# Antibody variants against ribosome-binding factor A

The target is ribosome-binding factor A from a Marinimicrobia bacterium.

Target sequence: MKLKKSKENLRAQLPYKRTQRVGEQIQEILGEIALKYINLSPFGFVTFTSVDLSPDFHLAKVYFSVYQPKKEIQDIERELNRLTKAFKKYMGPELHIRTTPDLQFIFDESMVYHEKIEEVLNSITPRKKNDR

Starting antibody Fv, with VH and VL each numbered sequentially: VH: QVQLVQSGAEVKKPGASVKVSCKAFGYIFSDYSMHWVRQAPGQGLEWVGWILPGSGSQRYAQKFQGRVTMTRDTSISTAYMELSRLRSDDTAVYYCARLLTKRRKSRSSWGQGTMVTVSS VL: DIQMTQSPSSVSASVGDRVTIACQASQYISNLLNWYQQRPGKAPQLLIYAASNLQSGVPSRFSGSGSGTDFTLTINSLQPEDFATYYCQQEWNWPRTFGGGTKLEIK

Predicted structure:
Amino acid sequence: MKLKKSKENLRAQLPYKRTQRVGEQIQEILGEIALKYINLSPFGFVTFTSVDLSPDFHLAKVYFSVYQPKKEIQDIERELNRLTKAFKKYMGPELHIRTTPDLQFIFDESMVYHEKIEEVLNSITPRKKNDR
Amino acid sequence: QVQLVQSGAEVKKPGASVKVSCKAFGYIFSDYSMHWVRQAPGQGLEWVGWILPGSGSQRYAQKFQGRVTMTRDTSISTAYMELSRLRSDDTAVYYCARLLTKRRKSRSSWGQGTMVTVSS
Amino acid sequence: DIQMTQSPSSVSASVGDRVTIACQASQYISNLLNWYQQRPGKAPQLLIYAASNLQSGVPSRFSGSGSGTDFTLTINSLQPEDFATYYCQQEWNWPRTFGGGTKLEIK
Repeated sequence: MKLKKSKENLRAQLPYKRTQRVGEQIQEILGEIALKYINLSPFGFVTFTSVDLSPDFHLAKVYFSVYQPKKEIQDIERELNRLTKAFKKYMGPELHIRTTPDLQFIFDESMVYHEKIEEVLNSITPRKKNDR
Repeated sequence: QVQLVQSGAEVKKPGASVKVSCKAFGYIFSDYSMHWVRQAPGQGLEWVGWILPGSGSQRYAQKFQGRVTMTRDTSISTAYMELSRLRSDDTAVYYCARLLTKRRKSRSSWGQGTMVTVSS
Repeated sequence: DIQMTQSPSSVSASVGDRVTIACQASQYISNLLNWYQQRPGKAPQLLIYAASNLQSGVPSRFSGSGSGTDFTLTINSLQPEDFATYYCQQEWNWPRTFGGGTKLEIK
């Protein structure tokens, strides 16, 4: 069954769901950029845990956590925010919206990263893109 | 069930330091941040900072930077908050808490509070 | 820092009434807004997280709504045990900040 008219009505009624969807795209793209182009290993094992996109699409708040940090968390956060221009450069071509949002990285102190990582290691399962 | 048990009330003179403890029960201490929040008599709530017990990393609200130190002893599941160079306006109940995050269906848990009174 | 403004600062109502408490953030905070209840002499307890989600064990007469900058907590059919102070708290930025509180007095 096709839901073409229902989907059009939902998009008109739920603008915050569009920001959620684009925010999830940004999160995935930033993870790939960190894998391919911008080496974050000097900070420790950095994970992007979520992205909150403003309604006007001008600011994306990028939450991150760090397993086994190699620097103070405040320093890692500051240095990530110095890399926003580089991340935007790689992110822009991957997004199909009129303006690439500005990025702000913020540490996510609530992530149960340590437990999740140990579970994966104990299972002897190869790690892929599913650590989120 | 999750329980946070704090040390007893303290009376201090201006210029002194105080160290409040918070012992955690009923969960894996290292897996969750521990927050400190204070409440002056008859006033609202003010966030002081957090510590990550696993790594020992911490973050403080700007107004406490340089006067507060948060530590922990993971072997006894206990967090500590030390506030130095006390002033009369530091008189408050100090709470330790596990605060909820947007992505976790977790129970917020608060210690019973520790009254710190700073008077001449 | 994000300022959180609650209104009213106090309200007096009867058992069975419907009460609404407002919270406004000084900037966009998505739905990253929590509500706490603090009974006299007790630690705060979480009522609602992510603007509208009831914490486990919270009666269904409590509800929350809003996103962006404007949020409300509603208590339907007020009960005597609802006498308390209510605080909103944002999770958008560091430091986490709380509203000034709304004291609910029940006759």

Every structure and outcome here is a computational prediction, with no laboratory measurement behind it.

1. What happens on changing VL asparagine 93 to tyrosine? In the starting design, our first template, Asn93 hydrogen-bonds to target Lys61. Computed binding goes down sharply. The mutant has no reliable pose to inspect, but a bulky ring may be unable to reproduce the small amide's bond.

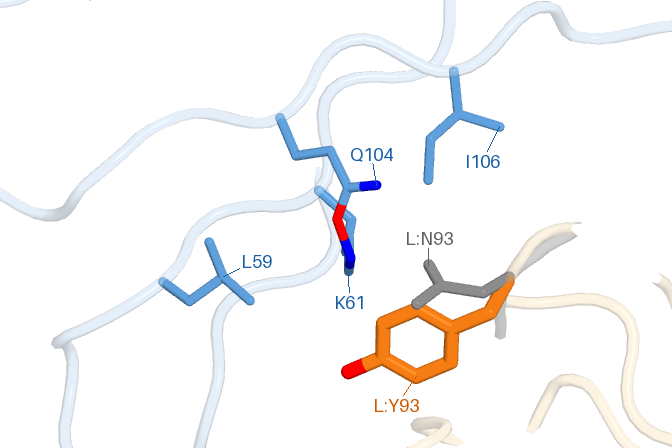
VL asparagine 93 (gray) to tyrosine (orange), with target Leu59, Lys61, Gln104 and Ile106 in blue. The close-ups each come from a single predicted structure, whose polar contacts are dashed; the text follows the consensus of the predictions, so the two can differ.

2. What about VH tryptophan 50 to arginine together with VH threonine 101 to glutamine? Trp50 lies against target Phe107 and Glu109, while Thr101 touches and hydrogen-bonds to target Ser110. The pair sends computed binding far down, and the antibody cannot be placed with confidence. Losing the broad aromatic surface is a plausible cause, though either replacement could be responsible.

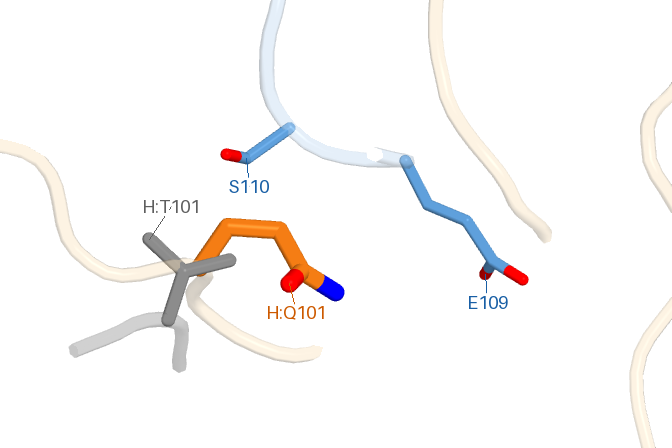
VH threonine 101 to glutamine, with target Glu109 and Ser110.

3. How does the template respond to VH serine 33 to alanine plus VH arginine 103 to serine? Ser33 rests on target Glu109, and Arg103 grazes target Thr49 and Ser50. Computed binding goes down a long way. With the pose uncertain, the contacts offer no explanation, and this mutant alone cannot separate the two replacements.

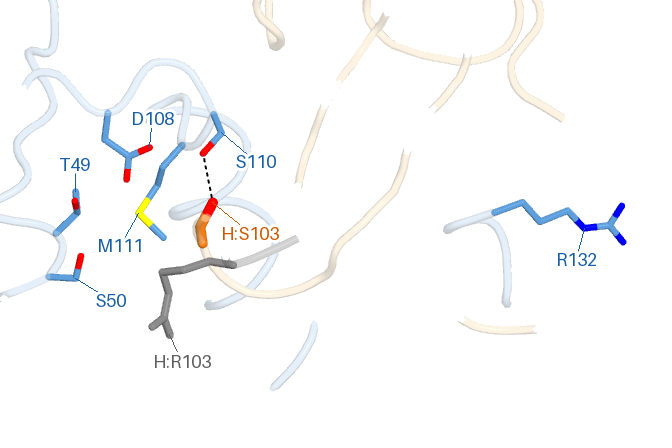
VH arginine 103 to serine, with target Thr49, Ser50, Asp108 and Ser110.

4. What does VH serine 57 to isoleucine do? This CDR-H2 serine only just reaches target Pro69 and Ile73. Computed binding goes up greatly, and the mutant becomes the template. Ile57 settles against both residues, probably because its larger, nonpolar side chain suits their hydrocarbon surfaces. Elsewhere, VH Gln65 gains a hydrogen bond to target Gln74 and VH Arg103 meets target Ser110, while VH His35 loses its hydrogen bond and packing with target Glu109.

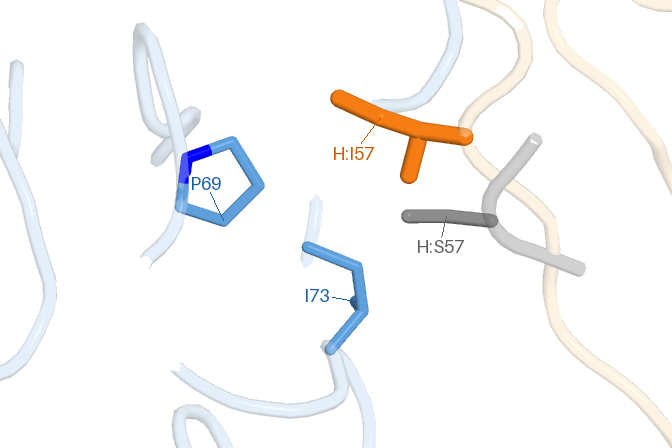
VH serine 57 to isoleucine, with target Pro69 and Ile73.

5. What follows from VH histidine 35 to serine? In the current template, this CDR-H1 histidine merely brushes target Glu109. Computed binding goes down, so His35 stays. Ser35 makes no lasting target contact. So little direct contact is lost that the cause may lie within the antibody, where a much smaller side chain could leave its neighbours less supported.

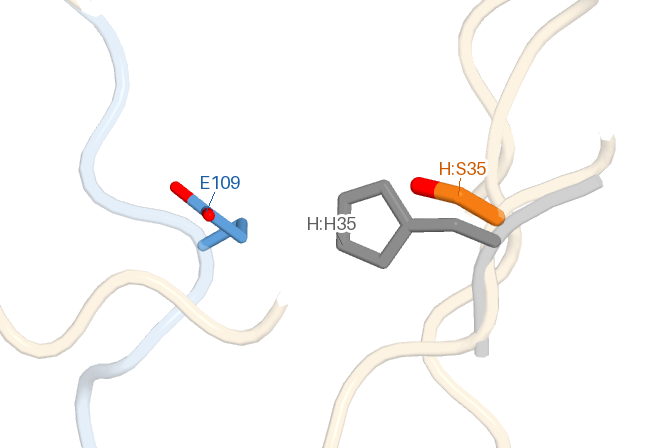
VH histidine 35 to serine, with target Glu109.

6. How does VH leucine 100 to proline fare? Leu100, in CDR-H3, has only marginal contact with target Glu109. Computed binding goes up, and Pro100 joins the template. The proline is just as peripheral, but neighbouring VH Thr101 now presses against Glu109. Because proline restricts the backbone, it may hold the loop in a shape that fits the target.

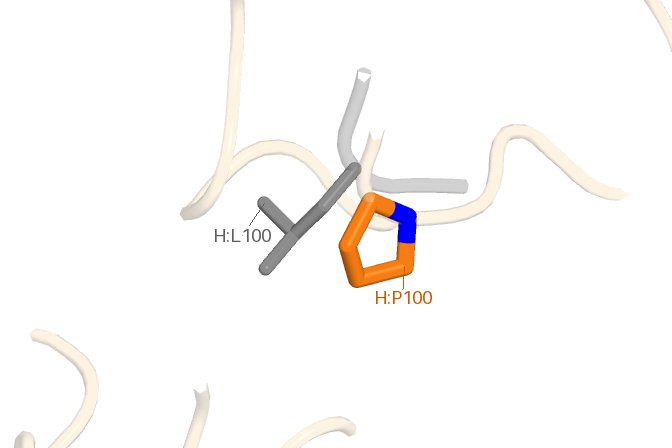
VH leucine 100 to proline, with no target residue near enough to be drawn.

7. What comes of pairing VH serine 33 to glycine with VH tryptophan 50 to tyrosine? Both original residues contact target Glu109, and Trp50 also covers target Phe107. Computed binding goes down steeply. The pose shifts: Gly33 has no stable contact, and Tyr50 touches and hydrogen-bonds to Glu109 but leaves Phe107. VH Ile57 trades target Pro69 for Phe107, and VH Thr101 comes away from Glu109. Shrinking both side chains may remove the surface that seats the antibody, although their separate effects are unknown.

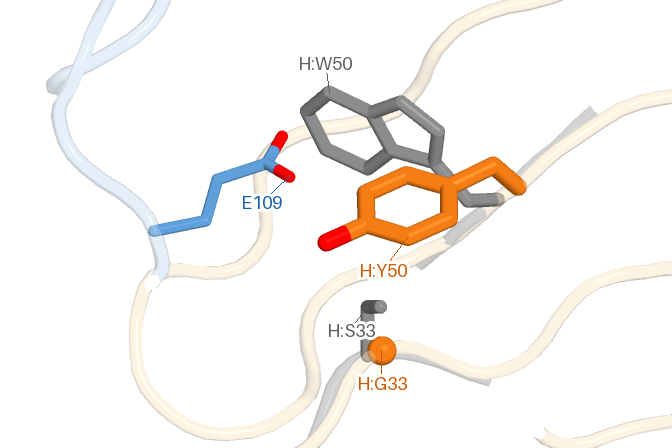
VH tryptophan 50 to tyrosine and serine 33 to glycine, with target Glu109 and the old binder laid onto the new pose.

8. And VH histidine 35 to asparagine? His35 still sits at the very edge of target Glu109. Computed binding holds about level, and the template is kept. Asn35 has no persistent target contact, and VH Ser33 loses its packing on Glu109. Since neither asparagine nor serine holds on to the target, asparagine may do better because it is closer to histidine in size.

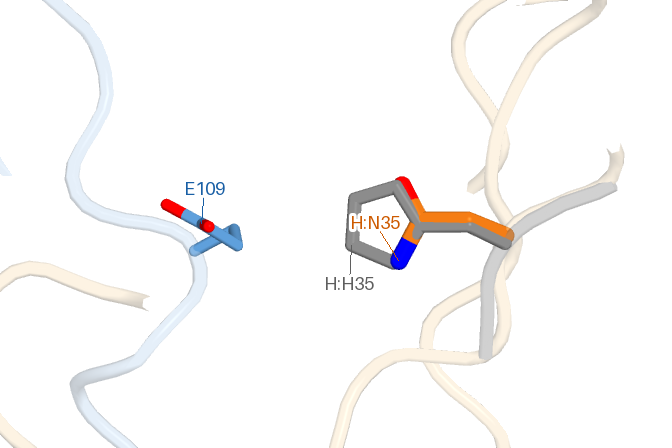
VH histidine 35 to asparagine, with target Glu109.

9. What if VH serine 33 to alanine comes with VH glutamine 58 to threonine? Ser33 leans on target Glu109, while Gln58 has no regular partner on the target. This time computed binding goes up, and both replacements enter the template. Ala33 keeps the Glu109 contact, and Thr58 lightly touches target Ile73. These small differences do not reveal which replacement helps. They do suggest that the serine hydroxyl is dispensable, casting suspicion on the loss of VH Arg103 in mutant 3, though that had a different template.

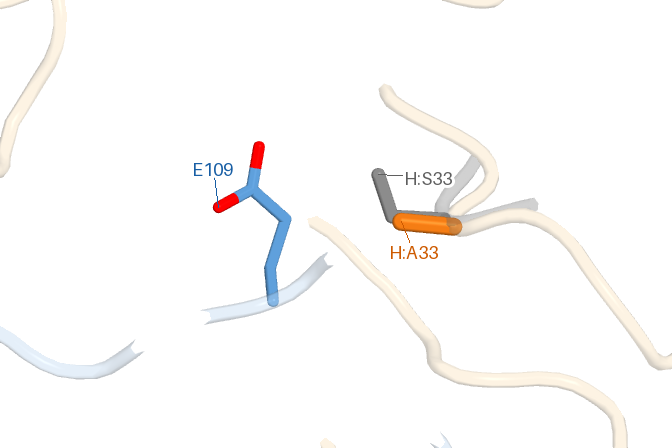
VH serine 33 to alanine, with target Glu109.

10. What does VH tryptophan 50 to arginine do by itself? Trp50 now spans target Ile73, Phe107 and Glu109. Computed binding goes down heavily, and no dependable pose emerges. A positive charge might seem a good match for Glu109, but a flexible arginine probably cannot stand in for a flat ring system beside two hydrophobic residues.

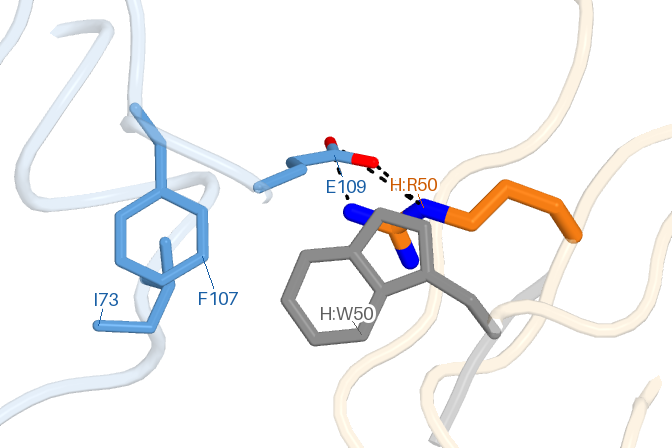
VH tryptophan 50 to arginine, with target Ile73, Phe107 and Glu109.

11. What is the effect of VL tryptophan 94 to tyrosine? Trp94, in CDR-L3, sits against target Ile106 and Glu109 and hydrogen-bonds to the backbone of target Phe107. The replacement takes computed binding down. Tyr94 keeps Ile106 and hydrogen-bonds to Glu109, as VH His35 and Trp50 now do too. However, the backbone bond is gone, along with one from VL Trp92 to target Gln104. Extra bonds to the glutamate apparently do not make up for tryptophan's fit.

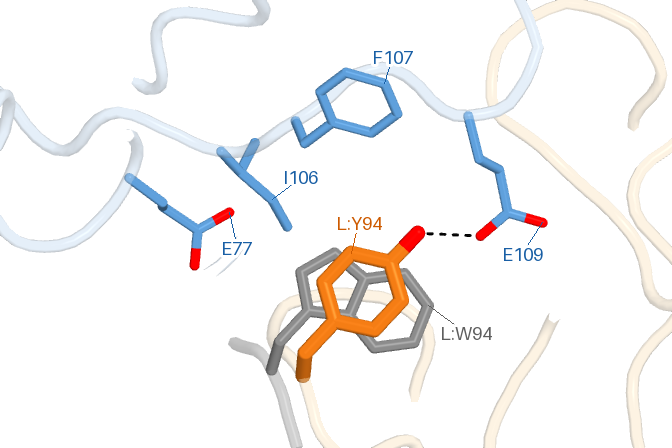
VL tryptophan 94 to tyrosine, with target Glu77, Ile106, Phe107 and Glu109.

12. How do VL tryptophan 92 to glutamine and VL asparagine 93 to leucine behave together? Trp92 lies along target Leu59 and Lys61, and both VL residues hydrogen-bond to target Lys61 and Gln104. Computed binding goes far down, leaving no trustworthy pose. Glutamine removes an aromatic face and leucine removes a polar tip, so either could spoil the match to these target strands.

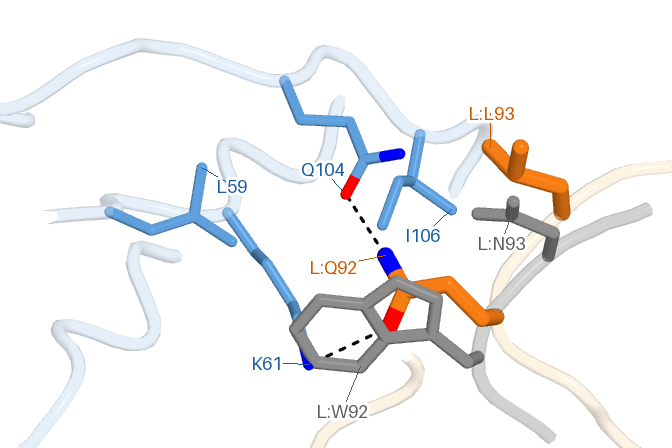
VL tryptophan 92 to glutamine and asparagine 93 to leucine, with target Leu59, Lys61, Gln104 and Ile106.

13. What about VH aspartate 31 to tyrosine with VH arginine 103 to asparagine? Asp31 hydrogen-bonds to target His114. Arg103 forms a salt bridge with target Asp108 and hydrogen-bonds to target Ser110 and the Thr49 backbone. Computed binding goes down. Tyr31 finds no consistent partner, Asn103 keeps only the Ser110 contacts, and VL Trp92 loses its bond to target Gln104. The missing polar links probably account for the decline, but it cannot be assigned to one replacement.

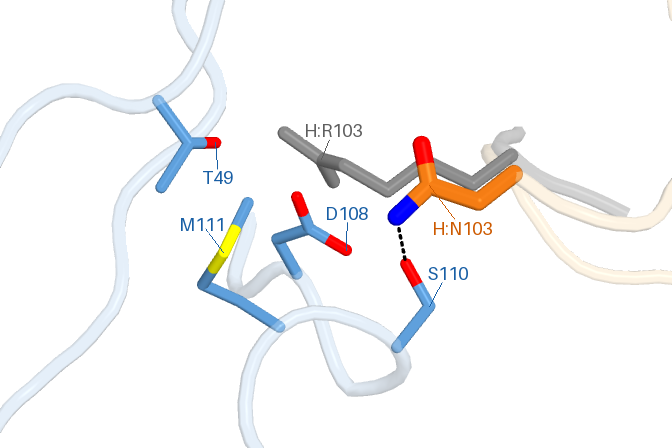
VH arginine 103 to asparagine, with target Thr49, Asp108, Ser110 and Met111.

14. Where does VH threonine 101 to leucine lead? Thr101 nestles against target Glu109 and Ser110. Computed binding goes down by a wide margin. Leu101 still touches both, but VH Lys102 loses its packing on target Tyr63, VH Arg103 its packing on Ser110, and VL Trp92 its bond to target Gln104. The larger side chain may push CDR-H3 out of position.

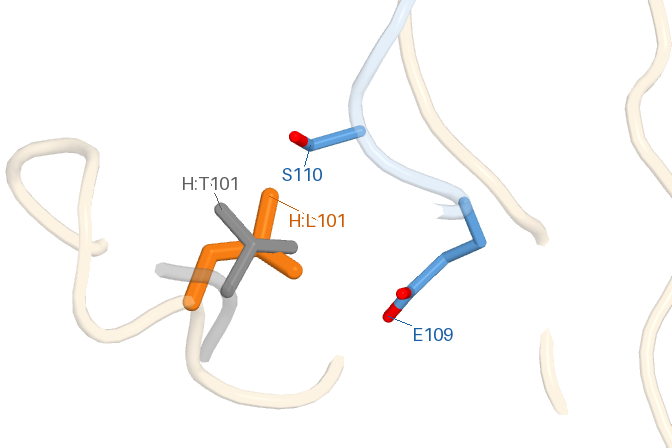
VH threonine 101 to leucine, with target Glu109 and Ser110.

The best design overall is mutant 9, whose computed binding is far above that of the start. Its replacements are all in VH: serine 33 to alanine, serine 57 to isoleucine, glutamine 58 to threonine and leucine 100 to proline.

Final sequence: VH: QVQLVQSGAEVKKPGASVKVSCKAFGYIFSDYAMHWVRQAPGQGLEWVGWILPGSGITRYAQKFQGRVTMTRDTSISTAYMELSRLRSDDTAVYYCARLPTKRRKSRSSWGQGTMVTVSS VL: DIQMTQSPSSVSASVGDRVTIACQASQYISNLLNWYQQRPGKAPQLLIYAASNLQSGVPSRFSGSGSGTDFTLTINSLQPEDFATYYCQQEWNWPRTFGGGTKLEIK

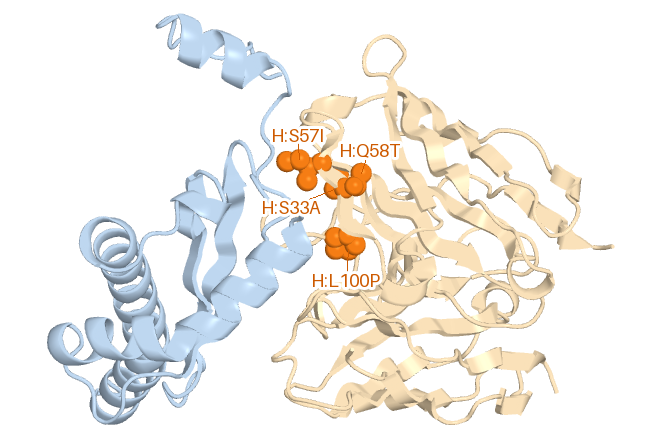
The final complex, with the target pale blue, the antibody pale orange and the side chains that differ from the start as orange spheres.

What does this target want from a binder? The predictions favor hydrophobic cover from CDR-H2, with VH Ile57 on target Pro69 and Ile73, and VH Trp50 and Leu52 around target Phe107. Target Glu109 is surrounded by packing groups, including the small VH Ala33 and Thr101, and forms a salt bridge with VL Arg96. Proline is favored at VH 100, and histidine or asparagine over serine at VH 35.

Along the target's strands, the predictions favor VL Trp92 and Trp94 flanking Asn93, whose small polar side chain bonds to target Lys61 and Gln104. Long, positive side chains meet other acidic sites: VH Arg59, Lys102 and Arg103 pair with target Glu77, Asp52 and Asp108 respectively, although no single replacement tests those pairs. The changes to avoid, on these predictions, are giving up the interface tryptophans, even for new hydrogen bonds, and adding bulk at VH 101 or VL 93.